The target is a deazaflavin-dependent oxidoreductase of the nitroreductase family, from Gammaproteobacteria: MADWQWVTRIHKAVFKATDGRLGGSLMGIPMVMMHTIGAKSGETRSIPVACYPHPEGLLVLASNNGGPKMPAWYYNMRAHPEFDIQFKREKRRVRAEQISEQERLQYWDAMSEINPRIVHYWHNAQAEHNRQIPVILLRTLEVLS

Our starting design is a 68-residue minibinder: NPPAEGESEEEYAWRLEEMKKAAELAEEVREIRAEKKLTDDSPEGRALADLLFYAEVTYIYLENWGNQ

Predicted starting complex, target first:
Amino acid sequence: MADWQWVTRIHKAVFKATDGRLGGSLMGIPMVMMHTIGAKSGETRSIPVACYPHPEGLLVLASNNGGPKMPAWYYNMRAHPEFDIQFKREKRRVRAEQISEQERLQYWDAMSEINPRIVHYWHNAQAEHNRQIPVILLRTLEVLS
Amino acid sequence: NPPAEGESEEEYAWRLEEMKKAAELAEEVREIRAEKKLTDDSPEGRALADLLFYAEVTYIYLENWGNQ
Repeated sequence: MADWQWVTRIHKAVFKATDGRLGGSLMGIPMVMMHTIGAKSGETRSIPVACYPHPEGLLVLASNNGGPKMPAWYYNMRAHPEFDIQFKREKRRVRAEQISEQERLQYWDAMSEINPRIVHYWHNAQAEHNRQIPVILLRTLEVLS
Repeated sequence: NPPAEGESEEEYAWRLEEMKKAAELAEEVREIRAEKKLTDDSPEGRALADLLFYAEVTYIYLENWGNQ
């Protein structure tokens, strides 16, 4: 399935550390915890989303799993585009920006290989709800720890 | 955790099974880390910490299906 370099390294180390008890089927969808700032409240609104590699940060989809509405965090990031995220043990300050359709197409095949479900989300959002899912670059401004 | 709006029975079953796997994985990682006393000072300890993050965050993601 997906063969991210970090997943492969973790898989081998986990298999070794657990004396082979774990690691045989740990391949999954990478996740990031976003600590967005509520558009109205100004309070931290933390939510995990699936994420995908990009040279300048991480890509995330405002998919709401293909549903009719944008996820709430999409509006939060629009109102407050700089916020903190956690990816594995790494905390980062990021600036969120929607990428162009041309750039989405550049990354789409790789993203679909990591998480095939996004193809269904894209189709359902468009076909059922006339909605194109925004693809968001979480551009790294600073690695905090 | 109820089915999300528009979620098929097959999708819901898959999601519940993945949540169970994620919870079990997180628990197993916690037990192994305690058993072996592995900390972030070693490559193995760092790998298990990353795996624990992944398992715990995946569980929350699946639990909040339809709200993301």

Let's look at the site. The binder's first helix lies against the target's loop around Leu22. Its second helix crosses a hydrophobic strand surface at the target's Met31 and Pro48, with Lys88 and Arg89 at the edge, and its tail reaches the target's Asn64 and Asn65. Every structure and binding effect we discuss is a computed estimate, and none has been measured. We compare each mutant with the parent, meaning the best design so far.

## Mutant 1: E28R

The E28R mutant is predicted to bind more strongly than the parent. Glu28, in the first helix, rests against the target's Leu22, while Arg28 finds no lasting partner. The binder shifts, and its Leu25 and Ile32 also leave Leu22. These losses don't explain the gain, though the new placement may. We keep E28R.

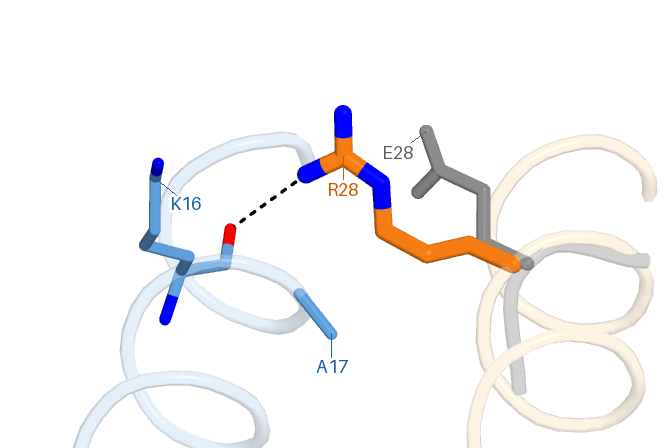
E28R near the target's Lys16 and Ala17, with the old binder laid onto the new pose, the old side chain gray, the new one orange and target residues blue. Dashes in these pictures mark polar contacts in a single prediction; the discussion ignores those that don't recur across predictions.

## Mutant 2: A47R

We build A47R on that new parent, and predicted binding is neither stronger nor weaker. The binder moves again, but neither alanine nor arginine at this second-helix position holds a contact, which may be why the change matters little. The parent stays.

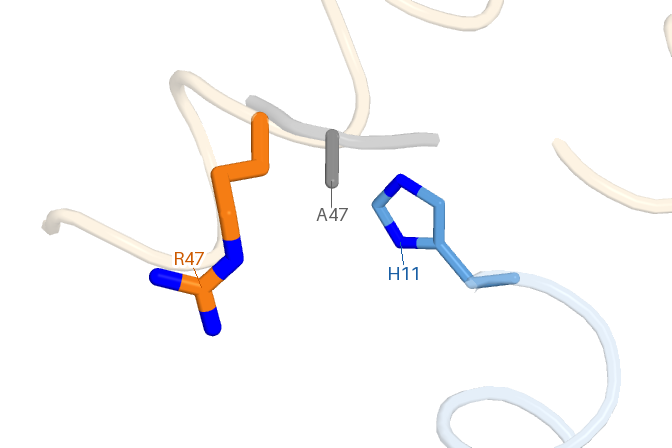
A47R with the target's His11.

## Mutant 3: Q68Y

The Q68Y mutant is expected to bind less avidly than the parent. At the binder's C-terminus, both residues touch the target's Ile47 and hydrogen-bond to its Asn64 through the backbone. Tyrosine trades the target's Val49 for Pro48. Perhaps the bulky ring fits less comfortably, but the contacts give no clear reason. Gln68 stays.

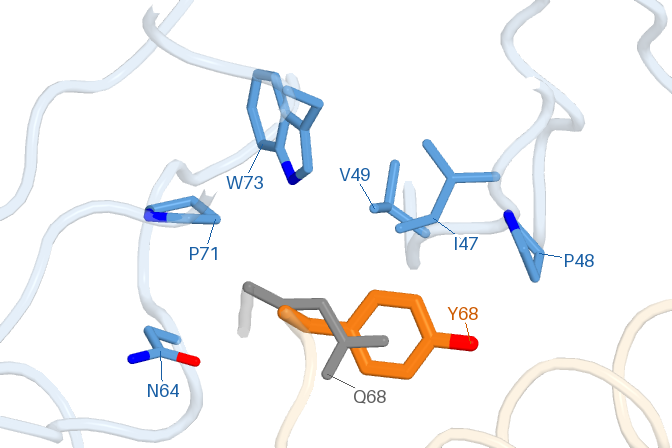
Q68Y among the target's Ile47, Pro48, Val49 and Asn64.

## Mutant 4: E44D/V57A/G66T

Predicted binding strength for E44D/V57A/G66T is higher than for the parent. In the second helix, Val57 covers the target's Met31, Met33 and Pro48. Alanine keeps only Met31, and the binder's Phe53 now reaches Met33, so the smaller side chain may let the ring settle in. Positions 44 and 66 hardly meet the target before or after. We can't divide the credit, and all three go forward.

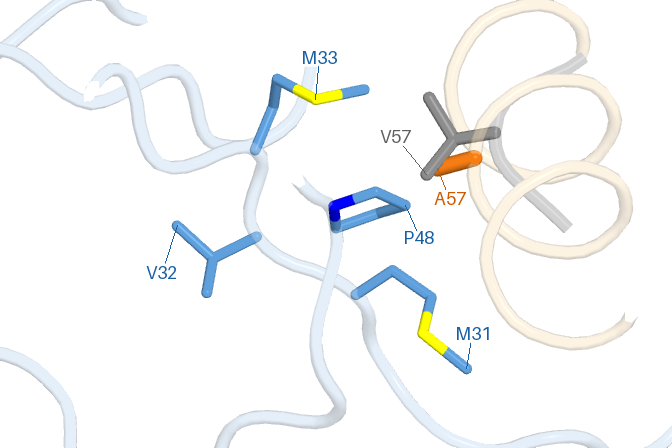
V57A beside the target's Met31, Val32, Met33 and Pro48.

## Mutant 5: R28D/L51V

Following R28D/L51V, the modelled complex is less stable. Leu51, in the second helix, leans on the target's Ile10, which the shorter valine cannot reach. Position 28 only grazes the target with either charge, and the binder's Asp50 loses its backbone hydrogen bond to the target's Arg89. Either replacement could be responsible, and we keep neither.

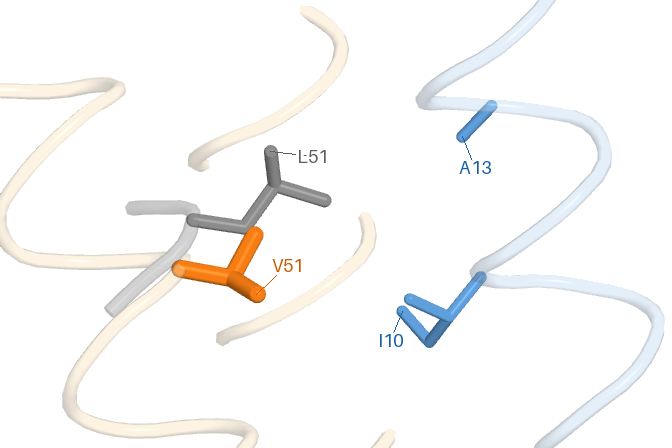
L51V near the target's Ile10 and Ala13.

## Mutant 6: F53W/Y61E

The F53W/Y61E mutant is predicted to bind far less strongly than the parent. Phe53 nestles between the target's Met31–Met33 and Gln86–Lys88 stretches, and Tyr61 covers the target's Met27, Met31, Pro48 and Val49. The mutant has no reliable placement, so we can't read new contacts. Tryptophan may crowd its slot, and glutamate would put a charge on a greasy surface. We discard both.

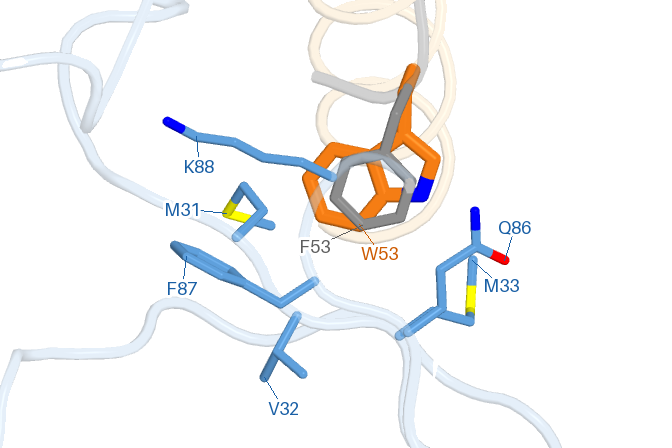
F53W with the target's Met31–Met33 and Gln86–Lys88.

## Mutant 7: K20E/Y54D

We build K20E/Y54D from the parent, and it is computed to be the stronger binder. Tyr54 lies against the target's Trp6 and Ile10 and hydrogen-bonds to its Gly28 backbone. Asp54 instead bonds to the target's Met31 backbone and forms a salt bridge with its Lys88.

The binder also resettles: Trp14 gains the target's Leu22 and Gly24 backbone, and Glu18 bonds to the target's Ser25. Position 20 makes no lasting contact either way, so Asp54 is the likelier cause, though it isn't tested alone. Both go forward.

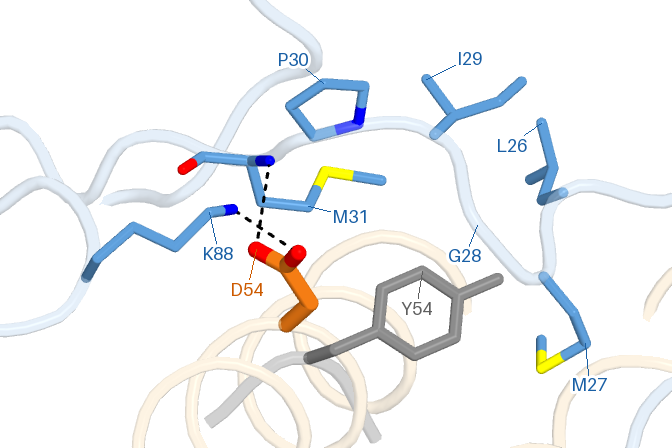
Y54D beside the target's Leu26–Met31 stretch and Lys88.

## Mutant 8: E17A/L25E

The E17A/L25E mutant is expected to bind much less avidly than the parent. Leu25, in the first helix, sits on the target's Val14 and Phe15, whereas glutamate only brushes the target's Leu26 and Met27. The binder shifts, and its Trp14 loses its hold on that loop. Position 17 has no steady partner in either form, so a charge on the hydrophobic face is the likelier problem. We drop both.

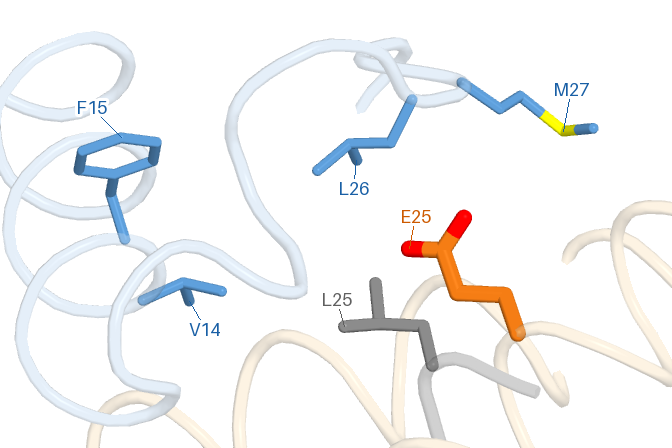
L25E with the target's Val14, Phe15, Leu26 and Met27.

## Mutant 9: E35R/T66G

Binding strength for E35R/T66G is predicted to exceed the parent's. Glu35, near the end of the first helix, has no partner, but Arg35 forms a salt bridge with the target's Asp3, which the binder's Lys36 now touches too. In the tail, restoring Gly66 gives up a glancing contact, while Gln68 gains a hydrogen bond to the target's Asn65. Charge pairing and a more flexible tail could both help. This becomes the parent.

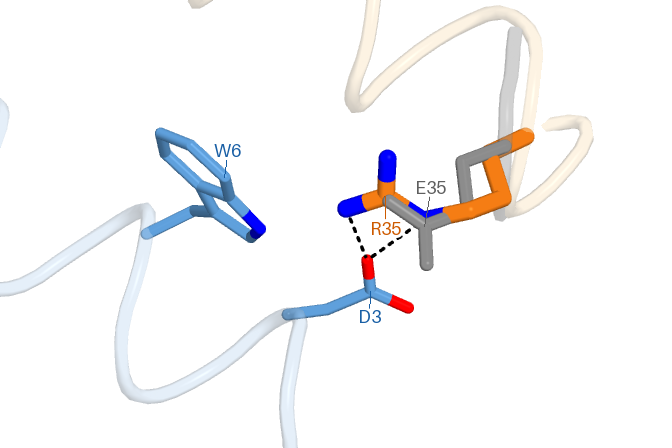
E35R near the target's Asp3 and Trp6.

## Mutant 10: E11V/L51I

Following E11V/L51I, the modelled complex is about equally stable. Valine at 11 loosens the contact that glutamate makes with the target's Leu22. Leu51 by now only skims the target's Ile10, and isoleucine loses even that. Both contacts seem peripheral in this pose, and the parent stays.

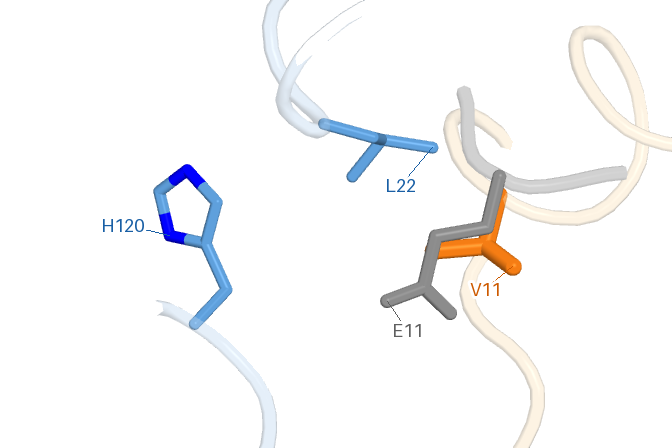
E11V near the target's Leu22 and His120.

## Mutant 11: E18K/Y61F

The E18K/Y61F mutant is predicted to bind far more weakly than the parent. Glu18 accepts hydrogen bonds from the target's Ser25 and Leu26 backbone. Lysine's side chain cannot accept them, and the neighbouring Trp14 loses its bond to the target's Gly24. Phe61 still covers the target's Met31 and Pro48, but lacks the hydroxyl that reaches the target's Asn65. Either polar loss could matter, so we keep neither replacement.

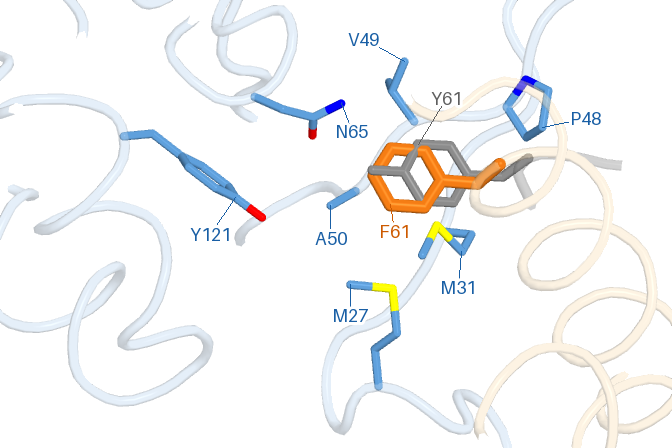
Y61F among the target's Met27, Met31, Pro48, Val49 and Asn65.

## Mutant 12: A22V/D50T/I60A

Built from the same parent, A22V/D50T/I60A is computed to be the weaker binder. Val22 still touches the target's Met27, and Ala60 its Pro48. Thr50 stays against the target's Lys88 but, being neutral, loses Asp50's salt bridge with the target's Arg89. That is a plausible cost, although contacts along the first helix change as well. None goes forward.

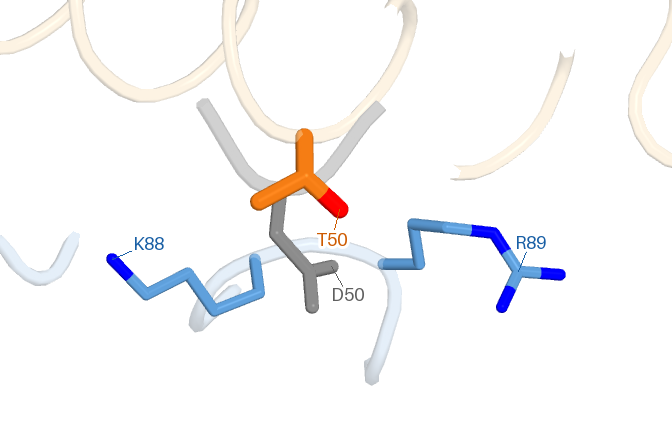
D50T beside the target's Lys88 and Arg89.

## Mutant 13: F53W/Y61F

The F53W/Y61F mutant is expected to bind far less avidly than the parent. Trp53 leaves the target's Phe87 and hydrogen-bonds to its Met31 backbone, while the binder's Asp54 loses its own bond there. The larger ring may be displacing a useful neighbour. Phe61 keeps its hydrophobic contacts but again loses the target's Asn65. Neither replacement is ever tested alone, and we reject the pair.

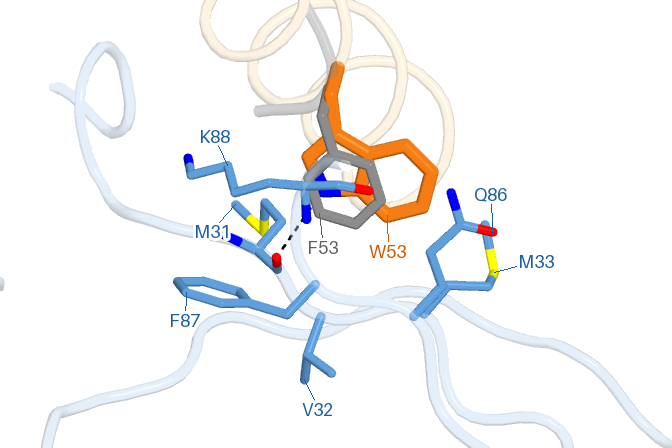
F53W between the target's Met31–Met33 and Gln86–Lys88.

## Mutant 14: K21S

Predicted binding strength for K21S is level with the parent's. Lysine and serine at this first-helix position both touch the target's Met27, which suggests that neither length nor charge matters much here. We stay with Lys21.

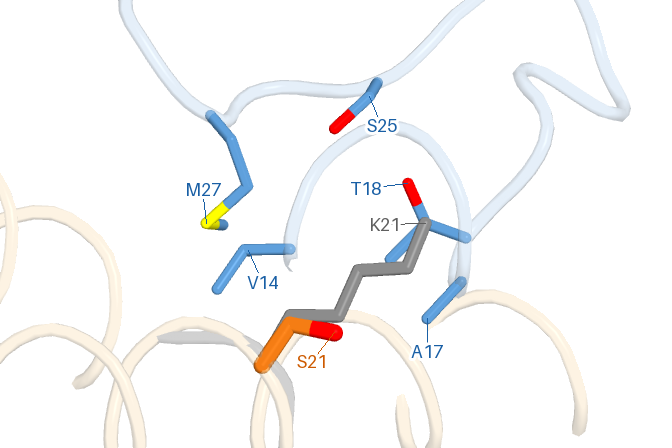
K21S near the target's Ser25 and Met27.

## Mutant 15: E11M/W14Y

Following E11M/W14Y, the modelled complex is less stable. Trp14 spans the target's Leu22, Leu26 and Arg117 and bonds to its Gly24 backbone. Tyrosine keeps that bond and adds another to Arg117, but loses Leu26. Met11 only brushes the target. Since valine at 11 was tolerated in an earlier pair, we suspect the smaller ring, whose extra hydrogen bond may not repay the lost packing. The parent stays.

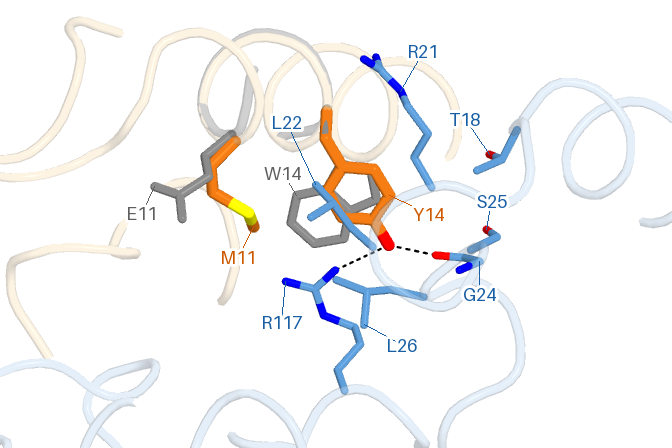
W14Y and E11M with the target's Leu22, Gly24, Leu26 and Arg117.

## Mutant 16: E18Y/K36Y/F53L

The E18Y/K36Y/F53L mutant is predicted to bind much less strongly than the parent. Tyr18 abandons the target's Ser25 and Leu26 for its Arg21 and Leu22. Tyr36 loses lysine's salt bridge with the target's Asp3. Leu53 slips away from the target's Met33, Gln86 and Phe87 toward its Arg89, and the whole binder shifts. With several anchors disturbed together, we can't single one out, and we keep none of these replacements.

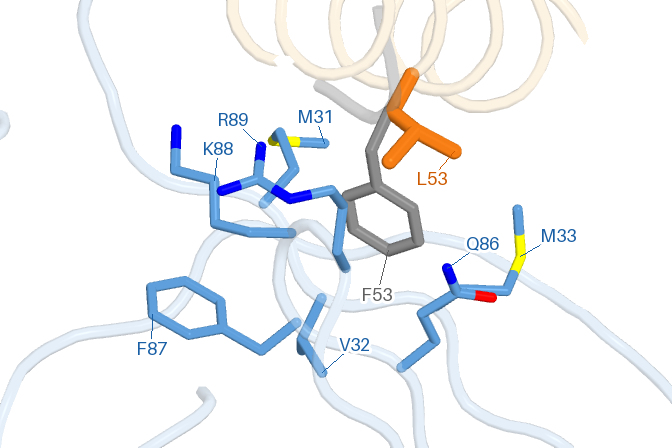
F53L with the target's Met31–Met33 and Gln86–Arg89.

## Mutant 17: E18A/W65Y

We build E18A/W65Y from the parent, and it is predicted to be the weaker binder. Alanine cannot make Glu18's hydrogen bonds, and the binder's Trp14 again loses the target's Gly24. In the tail, Tyr65 stays against the target's Asn65, losing a backbone hydrogen bond there but gaining bonds to the target's Arg117 and Tyr121. These gains may not offset the loosened first helix. We keep neither.

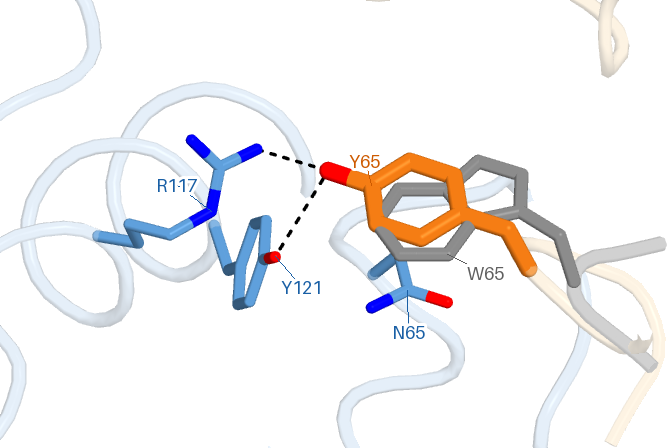
W65Y with the target's Asn65, Arg117 and Tyr121.

## What this target wants

The best design overall is mutant 9, which carries K20E/E28R/E35R/E44D/Y54D/V57A. It has a confidently modelled interface and is predicted to bind far better than the starting design: NPPAEGESEEEYAWRLEEMEKAAELAERVREIRARKKLTDDSPDGRALADLLFDAEATYIYLENWGNQ

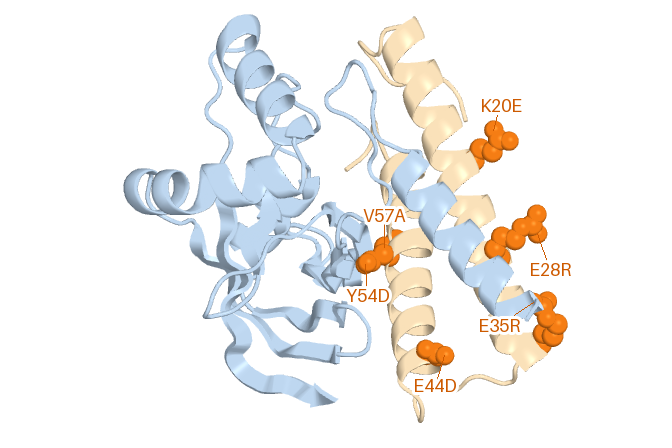
The whole final complex, with the target pale blue, the binder pale orange and side chains that differ from the start as orange spheres.

Because most replacements come in groups, our lessons are largely inferences. Along the binder's first helix, the predictions favor a large aromatic Trp14 and a hydrogen-bond acceptor, Glu18, against the target's Leu22–Leu26 loop. They favor hydrophobic Leu25 on the target's Ile10 and Val14, and positive charges at binder positions 35 and 36 facing the target's Asp3. Arginine also beats glutamate at 28, for reasons the contacts leave unclear.

Along the second helix, they favor Phe53 between the target's Met33 and Phe87, with a small Ala57 nearby. The binder's acidic Asp50 and Asp54 complement the target's Arg89 and Lys88. Its Tyr61 offers both a ring for the target's Met31 and Pro48 and a hydroxyl for the target's Asn65.

Binder positions 21 and 47 appear tolerant. The predictions argue against a charge at 25, tyrosine at 68, a larger or smaller side chain at 53, and giving up Trp14, Glu18, Asp50 or Tyr61.